Reading a nanobody interface on an acidic peptidase surface, swap by swap

The surface covered by this nanobody is a β-strand flanked by a helix and a loop. It is mostly acidic, with greasy spots between the charges and an arginine or two nearby. The target is a peptidase from Alphaproteobacteria, and the sequence shown may be only one domain of it. All the structures and the verdicts on binding here were computed, and no experiment stands behind them.

Target: MFRWLCPVVMLALAAPALADDDDHDRARAAVERGAILTLNRILEVAARDTPGRVIDVSLDEDDGRYVYEVEIIGRGGQIVEMKIDAASGRILEREIDD
Starting nanobody: EVQLVESGGGLVEAGGSLRLSCVASGLIVRAFNKAWFRQVPGQEREFVSHISWDGSSTYYADSVKGRFTISRDNAKNAMYLQMNELKPDDTAVYYCAALIRIRSGKGISYLVEFWGQGTQVTVSS

In silico complex, binder last:
């Protein structure tokens, strides 16, 4: 027999104006799809390589490929910069910036 | 590793003011723009305000525009939300959020990657 359909209140969540362009939407969608690893996972990879404190993180996009750049101050005070493939977590480049 | 710690919430009468603080632990993480969100139980998190990493631009949800002011002090790794003319509808848990930079051929944009634990703001009528 006929059922009462409750109206679904769909909040059209306007993405905050924070991420004011397509790059934010693509990166968020890639994380949500599991196409790239989360930042927490990437930071685990970086910390395993270089124990220390994270001082900078960014995500580089080139032709649909994502690379995390992570800077860590290691326990010896050295700054280590890493480029980590966002999809696989493989360290692509590692530099000590003294 | 990266942690955001909010403070400054509490109980306040309608028409009153509170100042929220968000301090990032550790060294300065310059990739992070900062934002405030709020959440009433049973509802989705609602955007409140955003400030760019260098403080040069700010943005406010219409519901708080003119009453709330976001600011930051990068020397202290801190962001603030001055909340004036508080209303019962402002009652919520307020969350600090940090956004990382996304760099591409088109420039820089941002993604929310870290959330604080939240601070309760309760506005009584």
């Amino acid at each position: 027999m006929f059922r009462w359909l409750c109206p679904v209140v769909m909040l059209a969540l306007a993405a905050p104006a924070l991420a004011d362009d397509d790059d934010h939407d693509r990166a968020r969608a890639a994380v949500e799809r599991g196409a790239i690893l989360t930042l927490n996972r990437i930071l685990e990879v970086a910390a395993r390589d270089t124990p220390g404190r994270v001082i900078d993180v960014s995500l580089d996009e080139d032709d649909g490929r994502y690379v995390y750049e992570v800077e860590i101050i290691g326990r010896g005070g050295q700054i280590v910069e890493m480029k980590i493939d966002a999809a696989s977590g493989r360290i692509l480049e590692r530099e000590i910036d003294d | 590793e990266v942690q955001l710690v909010e403070s400054g919430g509490g109980l306040v009468e309608a028409g009153g003011s509170l100042r929220l603080s968000c301090v990032a632990s550790g060294l300065i993480v310059r990739a992070f723009n900062k934002a405030w969100f709020r959440q009433v139980p049973g509802q989705e998190r609602e955007f409140v305000s955003h400030i760019s990493w260098d403080g040069s631009s700010t943005y406010y949800a219409d519901s708080v525009k003119g009453r709330f002011t976001i600011s930051r002090d990068n020397a202290k790794n801190a962001m603030y939300l001055q909340m004036n003319e508080l209303k019962p509808d402002d009652t919520a848990v307020y969350y600090c959020a940090a956004l990382i930079r996304i760099r591409s051929g088109k420039g820089i944009s941002y993604l929310v990657e870290f959330w604080g634990q939240g601070t309760q703001v309760t506005v009584s009528s």

Numbering runs sequentially along each chain as shown, not by an antibody scheme. In the starting model nearly all the contact came from the nanobody's CDR3. Its R101 formed a salt bridge with target D56, and R103 did the same with D60 and E69. The backbones of both residues hydrogen-bonded with the target strand at L59, and R103's also did so at E61. I102 sat against L59, F114 and E113 lay on L39, L111 rested on H24, and K106 faced D22 and D23. This was the first parent sequence.

1. The first trial was A35P/I100L/F114L. A35, in CDR1, had no steady contact with the target. In CDR3, I100 only grazed L39, V57, L59 and Y68, while F114 lay on L39. Here A35P/I100L/F114L was predicted to keep binding steady, so the parent sequence stayed. The binder shifted in its modelled pose. L100 now sat against V57, S58 and L59, L114 lost its hold on L39, and P35 still touched nothing steadily. A better greasy contact at 100 may have offset the lost aromatic at 114, but the trial can't separate them.

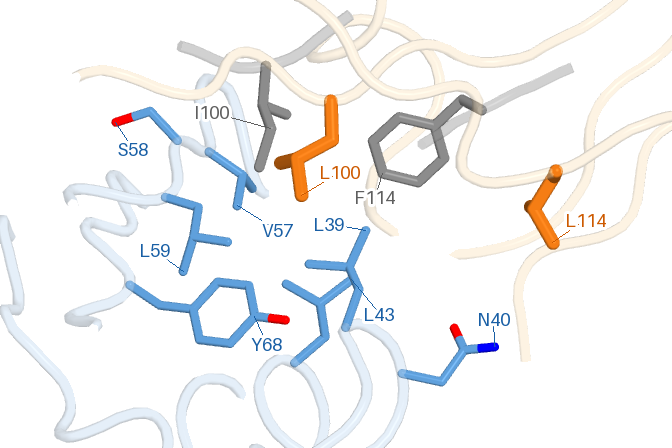
Close-up of I100L and F114L, with the old side chains in gray, the new ones in orange and target residues including L39, V57, L59 and Y68 in blue. Here and below, any dashes link polar atoms that lie close in one sampled model; the text goes by what most predictions agree on, which may be fewer bonds.

2. Next came V29M/H50V. V29, in CDR1, brushed V54, and H50, in CDR2, had no steady contact. V29M/H50V yielded a binder that, compared to the parent sequence, was predicted to grip the target just as firmly, so nothing was carried forward. The pose moved again. V50 and the binder's S57 both reached L13, M29 touched nothing steadily, and R30 ended up near the target's R53. The new greasy contact may have been balanced by two positive charges sitting close together.

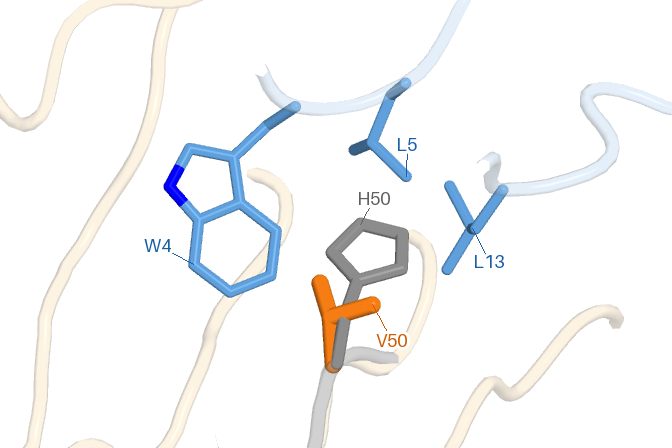
Close-up of H50V, with the old binder laid onto the new pose and target residues W4, L5 and L13 drawn.

3. This trial was R103K/S104R/Y110F, all in CDR3. Besides its salt bridges and backbone bonds, R103 hydrogen-bonded to S58 and lay along D60. S104 hydrogen-bonded to D23 and touched E61, and Y110 grazed L18, A19 and H24. For R103K/S104R/Y110F, the model expected binding to hold, and the parent sequence was kept. K103 held on to S58, E69 and the backbone bonds but lost D60. R104 gained a salt bridge with D23, though close to the target's R26, and F110 settled on L18. The new charge pair may simply have made up for the one lost at D60.

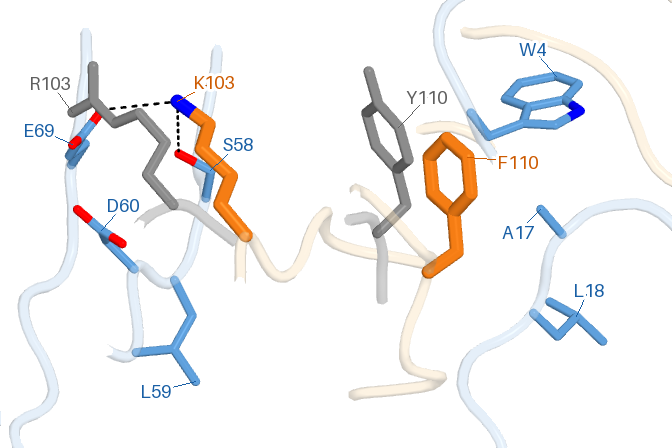
Close-up of R103K and Y110F, with target residues including L18, S58, D60 and E69 drawn.

4. I102T/R103K was tried on the same parent sequence. I102 rested on L59, and R103 had the contacts already described. Here I102T/R103K was predicted to lower binding, and it was dropped. The model gave no pose reliable enough to read new contacts from. R103K had been tolerated in trial 3, so suspicion falls on I102T, since threonine is smaller and more polar than isoleucine and offers L59 less greasy surface. That is an inference, as the two swaps came together.

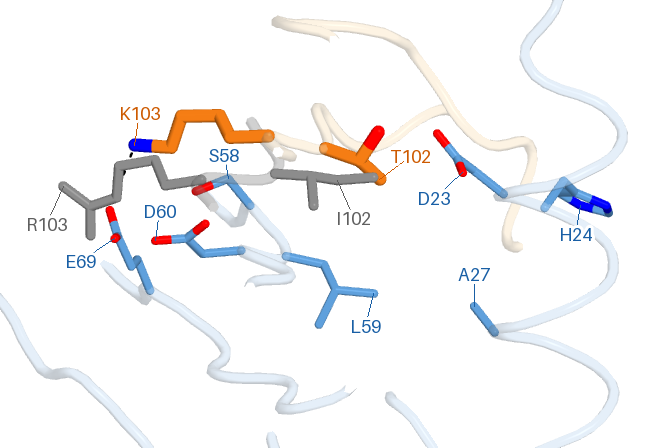
Close-up of R103K and I102T, with target residues including H24, A27, L59 and E69 drawn.

5. I28T/I100L/R103K followed. I28, in CDR1, just touched I55, I100 had its loose greasy contacts, and R103 its salt bridges with D60 and E69. I28T/I100L/R103K yielded a binder that, compared to the parent sequence, was predicted to grip the target more firmly, so all three swaps were carried forward. T28 lay more squarely on I55, L100 sat on V57, S58 and L59, and K103 kept every contact R103 had made. The pose shifted and L111 gained V8. Leucine's fuller greasy contact at 100 may have helped, but no single swap can take the credit.

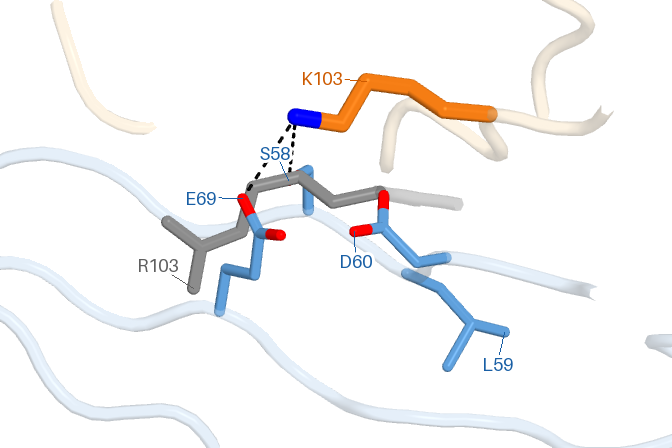
Close-up of R103K, with the old binder laid onto the new pose and target residues S58, L59, D60 and E69 drawn.

6. On the new parent sequence came F32Y/Y110M/L111N. F32, in CDR1, lay on L39 and V57. Y110 touched A15 and made a backbone hydrogen bond to H24, and L111 sat on V8 and R28. For F32Y/Y110M/L111N, the model expected binding to fall sharply, and the parent sequence stayed. No dependable pose came out, so the new contacts are unknown. One plausible cause is N111, a polar side chain where leucine had met V8.

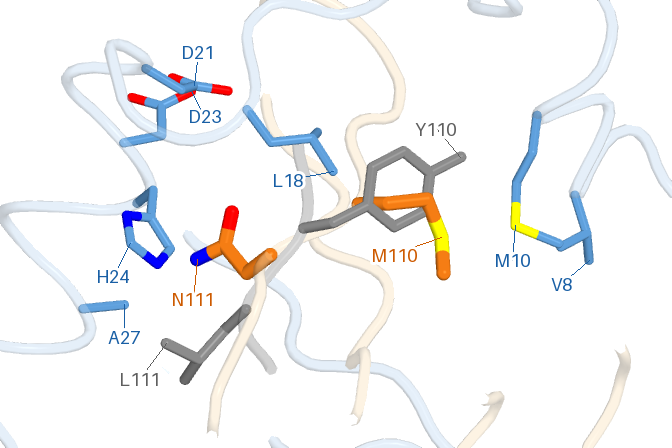
Close-up of L111N and Y110M, with target residues including V8, L18, H24 and A27 drawn.

7. I102L/L111S/E113F was next. I102 rested on L59, L111 on V8 and R28, and E113 on L39. Here I102L/L111S/E113F was predicted to lower binding, and it was not kept. L102 actually touched more, reaching H24, A27 and L59, and F113 stayed on L39. S111 swapped V8 and R28 for a hydrogen bond and contact with H24, and the framework's F37 lost V9. Serine's small, polar side chain may be a poor substitute for leucine at 111, which would also fit trial 6.

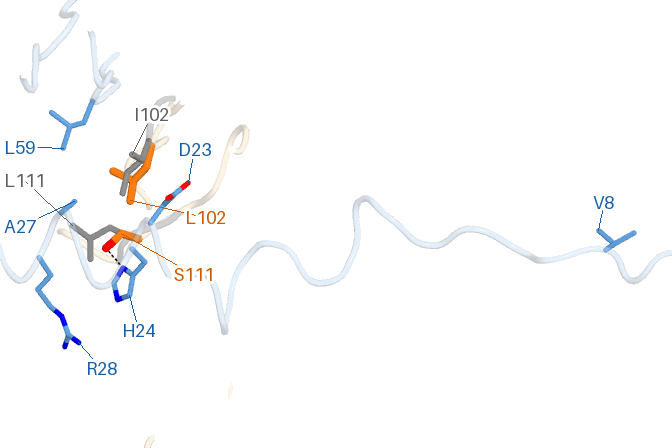
Close-up of I102L and L111S, with target residues including V8, H24, R28 and L59 drawn.

8. The next trial was K34M/I102Y. K34, in CDR1, had no steady contact, and I102 lay on L59. K34M/I102Y yielded a binder that, compared to the parent sequence, was predicted to grip the target more firmly, so both swaps were carried forward. Y102 spread over D23, L59, E61 and Y66. After a shift in pose, Y59 reached A15, L99 reached L18 and K106 paired with D23, while K103 lost S58 and L111 lost V8. Tyrosine's larger aromatic side chain probably accounts for the wider contact at 102. M34 still touched nothing, so its part is unclear.

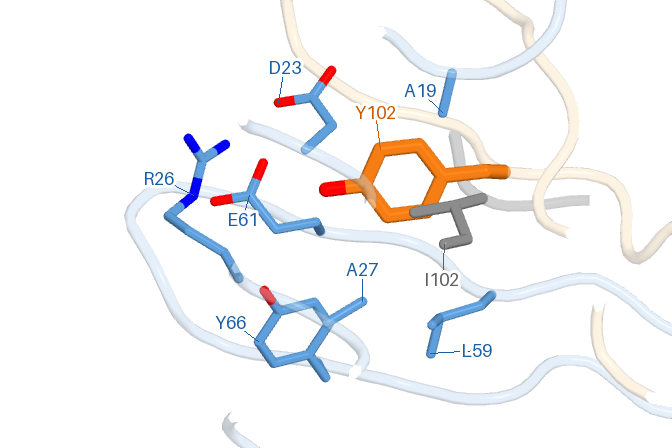
Close-up of I102Y, with target residues including D23, L59, E61 and Y66 drawn.

9. L100N/Y110F was tried on this newer parent sequence. L100 sat on V57, S58 and L59. Y110 leaned on L18, and its backbone bonded with A17 and A19. For L100N/Y110F, the model expected binding to fall by a large margin, and the parent sequence stayed. No trustworthy pose was returned. Y110F had done no visible harm in trial 3, so L100N is the likelier culprit, placing a polar side chain against V57 and L59.

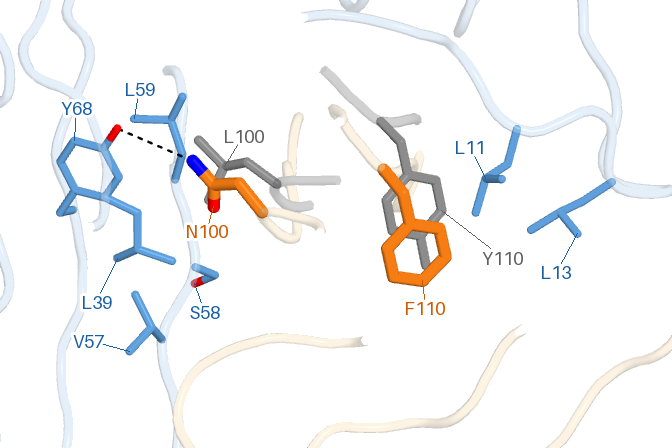
Close-up of Y110F and L100N, with target residues including L39, V57, L59 and Y68 drawn.

10. H50M/R101T/Y102N followed. H50 touched P16, and R101 had its salt bridge with D56, contact with S58 and backbone bonds with L59. Y102 covered D23, L59, E61 and Y66. Here H50M/R101T/Y102N was predicted to lower binding greatly, and it was set aside. The new contacts can't be read with any confidence. Threonine carries no charge, so the salt bridge with D56 could not survive, which may be a large part of the loss.

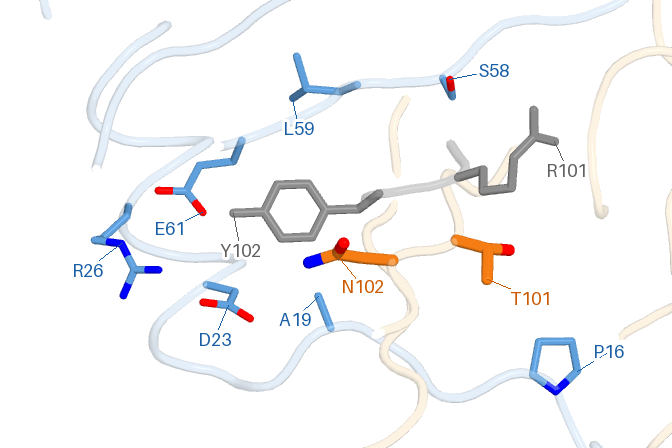
Close-up of Y102N and R101T, with the variant laid onto the earlier design's pose and target residues including P16, D23, L59 and E61 drawn.

11. Then came A31H/K103L/S109Y. A31, in CDR1, sat against I55 and D56. K103 had its salt bridge with E69, contact with D60 and backbone bonds with L59 and E61, and S109 touched A19. A31H/K103L/S109Y yielded a binder that, compared to the parent sequence, was predicted to grip the target far less firmly, so the parent sequence was kept. The modelled pose was too uncertain to interpret. Leucine can't pair with E69 as lysine did, a likely cost, though two bulkier side chains arrived with it.

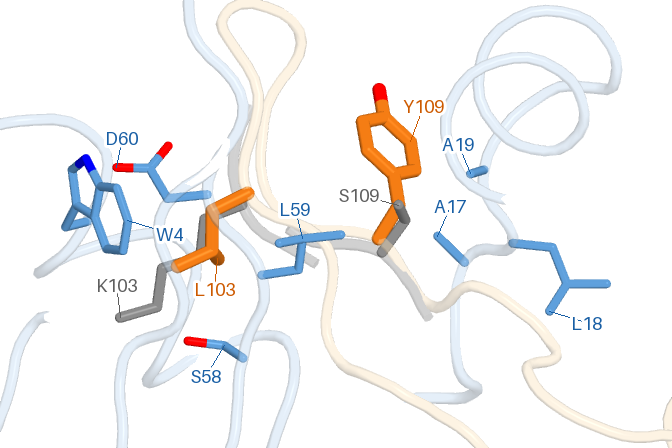
Close-up of K103L and S109Y, with target residues including L18, A19, L59 and D60 drawn.

12. H50V/L99F/R101N was tried next. H50 lay on P16, L99 on L18, and R101 still held D56, S58 and L59. For H50V/L99F/R101N, the model expected binding to fall steeply, and none of it was carried forward. Again the pose was too doubtful to describe. Asparagine, like the threonine of trial 10, is uncharged and can't keep the salt bridge with D56. Other swaps came along both times, so the case for R101 is strong but not isolated.

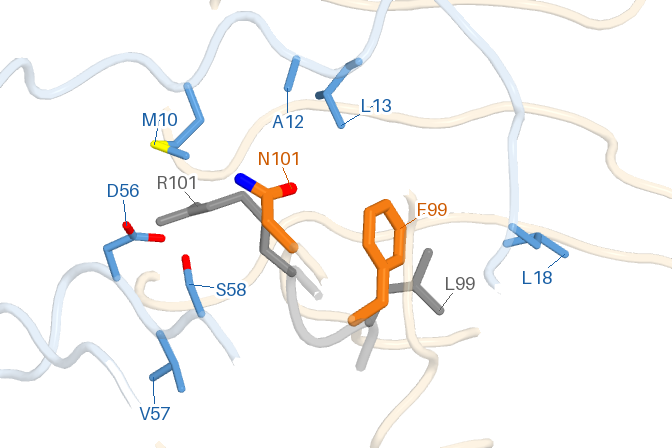
Close-up of R101N and L99F, with target residues including L18, D56, V57 and S58 drawn.

13. Y102I/S104R/S109T came next. Y102 covered D23, L59, E61 and Y66, S104 grazed D23 and E61, and S109 touched A19. Here Y102I/S104R/S109T was predicted to raise binding, and all three swaps joined the parent sequence. I102 was back on L59 alone. R104 formed salt bridges with D25 and E61, despite sitting near the target's R26, and T109 grazed A17 and D25. L100 gained Y68 and L111 gained D22 and D25, while K106 lost D23. A positive charge among acids is the likeliest source of the gain, though S104R had only held level in trial 3.

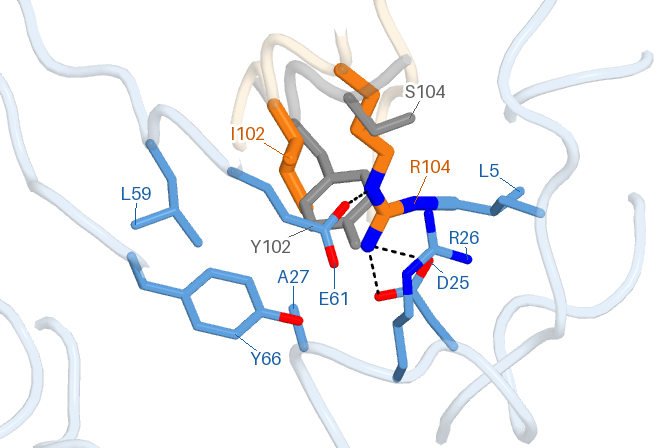
Close-up of Y102I and S104R, with target residues including D25, R26, L59 and E61 drawn.

14. The next trial was Y59L/F114L. Y59, in CDR2, touched A15, and F114 lay on L39 and N40. Y59L/F114L yielded a binder that, compared to the parent sequence, was predicted to grip the target far less firmly, so the parent sequence stayed. L59 still met A15, and P16 as well, but L114 had no steady contact. R104 traded D25 for D23, and L111 left D22 and D25 for H24. The loss of the aromatic at 114 may be to blame, yet F114L was tolerated in trial 1, in a different parent and with other swaps.

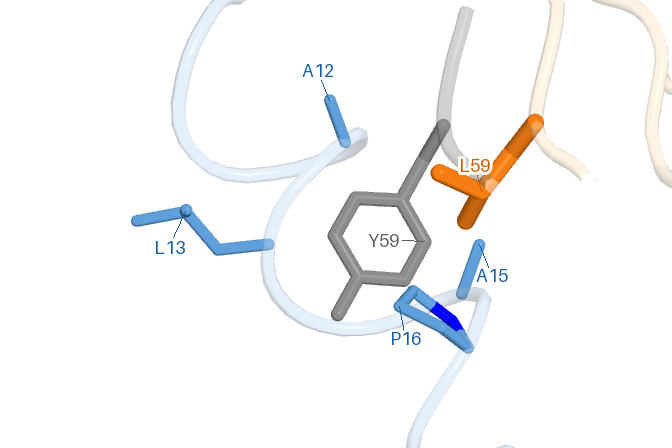
Close-up of Y59L, with target residues A12, L13, A15 and P16 drawn.

15. N33D/V112P followed. N33, in CDR1, had no steady contact, and V112, in CDR3, made a backbone hydrogen bond to R28. For N33D/V112P, the model expected binding to rise, and both swaps were carried forward. P112 gave up the bond to R28 and rested on A19. H50 touched P16, and R101's side chain gained a hydrogen bond to the backbone of V57 while losing S58. D33 still touched nothing. The contacts don't show which swap mattered more.

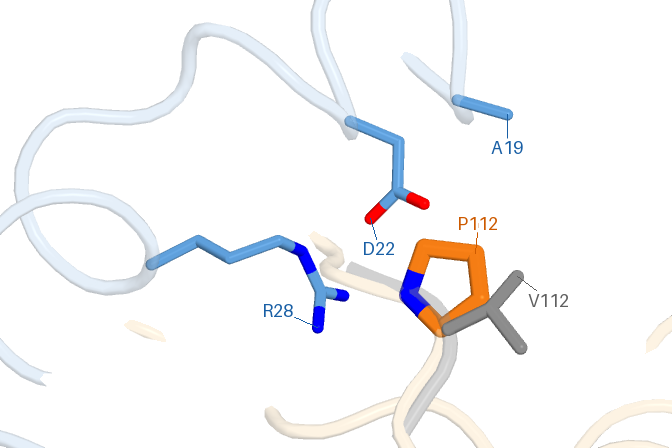
Close-up of V112P, with target residues A19, D22 and R28 drawn.

16. T28I/T109P was tried on that parent sequence. The side chain of T28 now hydrogen-bonded to the backbone of V54, and T109 grazed A17 and D25. Here T28I/T109P was predicted to lower binding by a wide margin, and it was not kept. No pose could be relied on. Isoleucine's side chain can't make a hydrogen bond, so the link to V54 would go. The starting nanobody carried I28 too, however, and P109 may share the blame.

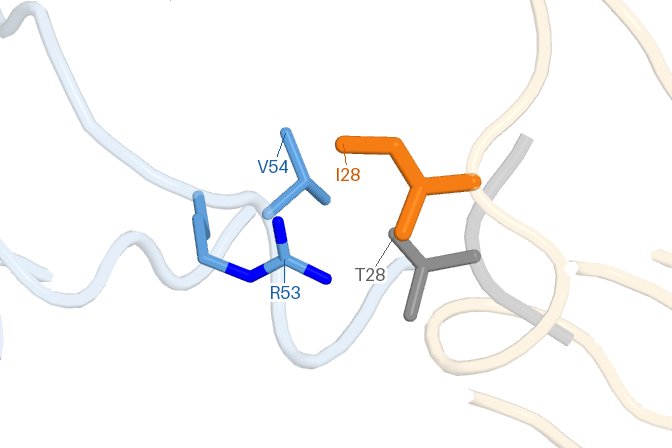
Close-up of T28I, with target residues R53 and V54 drawn.

17. Then R30K/G105L. R30, in CDR1, lay on I55 and its side chain hydrogen-bonded to that residue's backbone, while G105, in CDR3, grazed E61. R30K/G105L yielded a binder that, compared to the parent sequence, was predicted to grip the target far less firmly, and the parent sequence stayed. K30 only skimmed I55, and L105 touched nothing steadily. The pose shifted, with H50 and Y59 losing P16 and L100 losing Y68. Lysine keeps the charge but not the hydrogen bond, so charge alone may not be enough at 30.

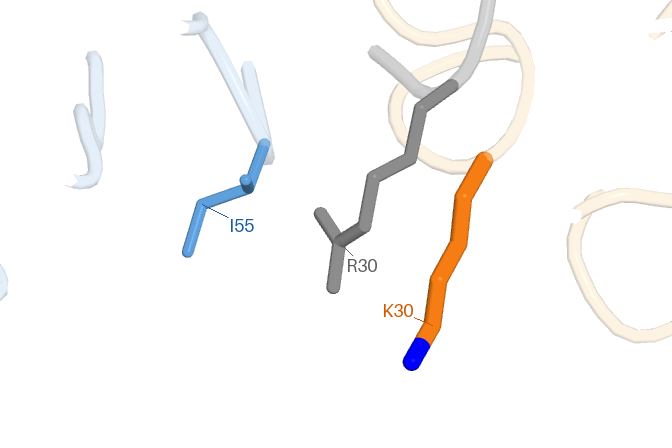
Close-up of R30K, with target residue I55 drawn.

18. I102V/R104T/E113D was also tried. I102 rested on L59, R104 had its salt bridges with D25 and E61, and E113 lay on L39. For I102V/R104T/E113D, the model expected binding to fall, and the parent sequence was kept. V102 and D113 stayed on L59 and L39. T104 managed a hydrogen bond to D23, while K103 lost its salt bridge with E69 and L100 lost Y68. Uncharged threonine can't replace R104's two salt bridges, which is the likeliest reason.

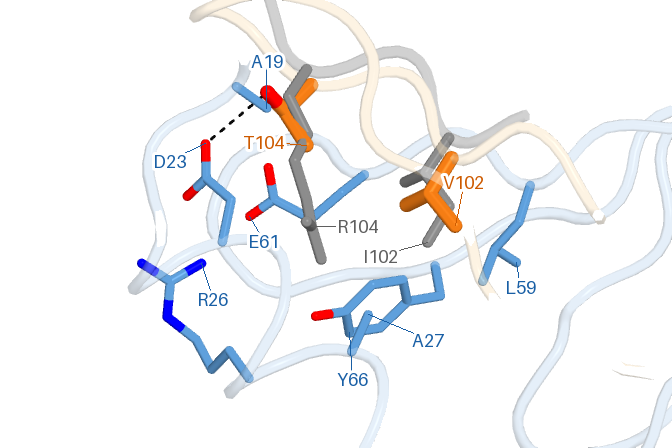
Close-up of R104T and I102V, with target residues including D23, R26, L59 and E61 drawn.

The best design overall was therefore the parent sequence left by trial 15. It differs from the starting nanobody by I28T, N33D, K34M, I100L, R103K, S104R, S109T and V112P, and its predicted binding is far better.

Final nanobody: EVQLVESGGGLVEAGGSLRLSCVASGLTVRAFDMAWFRQVPGQEREFVSHISWDGSSTYYADSVKGRFTISRDNAKNAMYLQMNELKPDDTAVYYCAALLRIKRGKGITYLPEFWGQGTQVTVSS

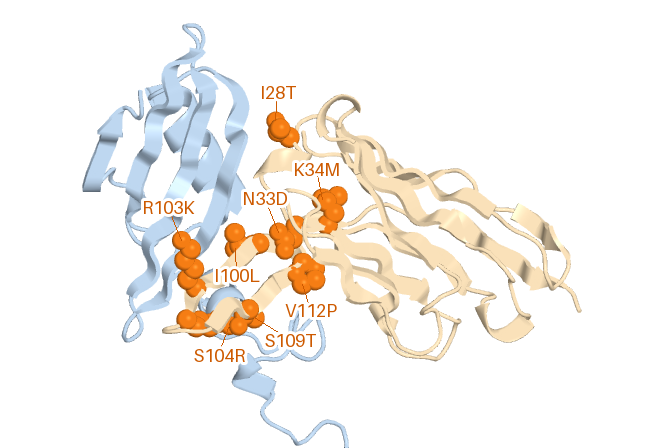
The whole final complex, with the target in pale blue, the binder in pale orange and the side chains that differ from the start as orange spheres.

What this target wants, going by the predictions, is positive charge set among small greasy contacts. The CDR3 run from 100 to 104 carries most of the interface. Position 101 favors arginine, facing D56, and both uncharged replacements came with steep predicted losses. Position 103 favors a positive side chain for E69. Lysine served as well as arginine, while leucine arrived in a trial that failed badly. Position 104 favors arginine, which can reach D25 and E61 even with R26 close by.

Between those charges, 100 favors leucine against the strand, and asparagine is best avoided there. Position 102 needs greasy or aromatic surface for L59. Isoleucine and tyrosine both appeared in improved designs, while threonine and asparagine came with losses. Leucine looks best at 111, since both polar replacements fared worse, though never alone. Phenylalanine at 114 is a sensible default over L39, but the evidence is mixed.

In CDR1, R30 looks worth keeping for its bond to the backbone of I55, and T28 for its bond to V54, with the doubt that each was tested alongside another swap. The gains that came with K34M and N33D can't be traced to any contact of their own. For a next round, the predictions favor keeping the charges at 101, 103 and 104, keeping polar side chains out of 100 and 102, and testing the uncertain swaps one at a time.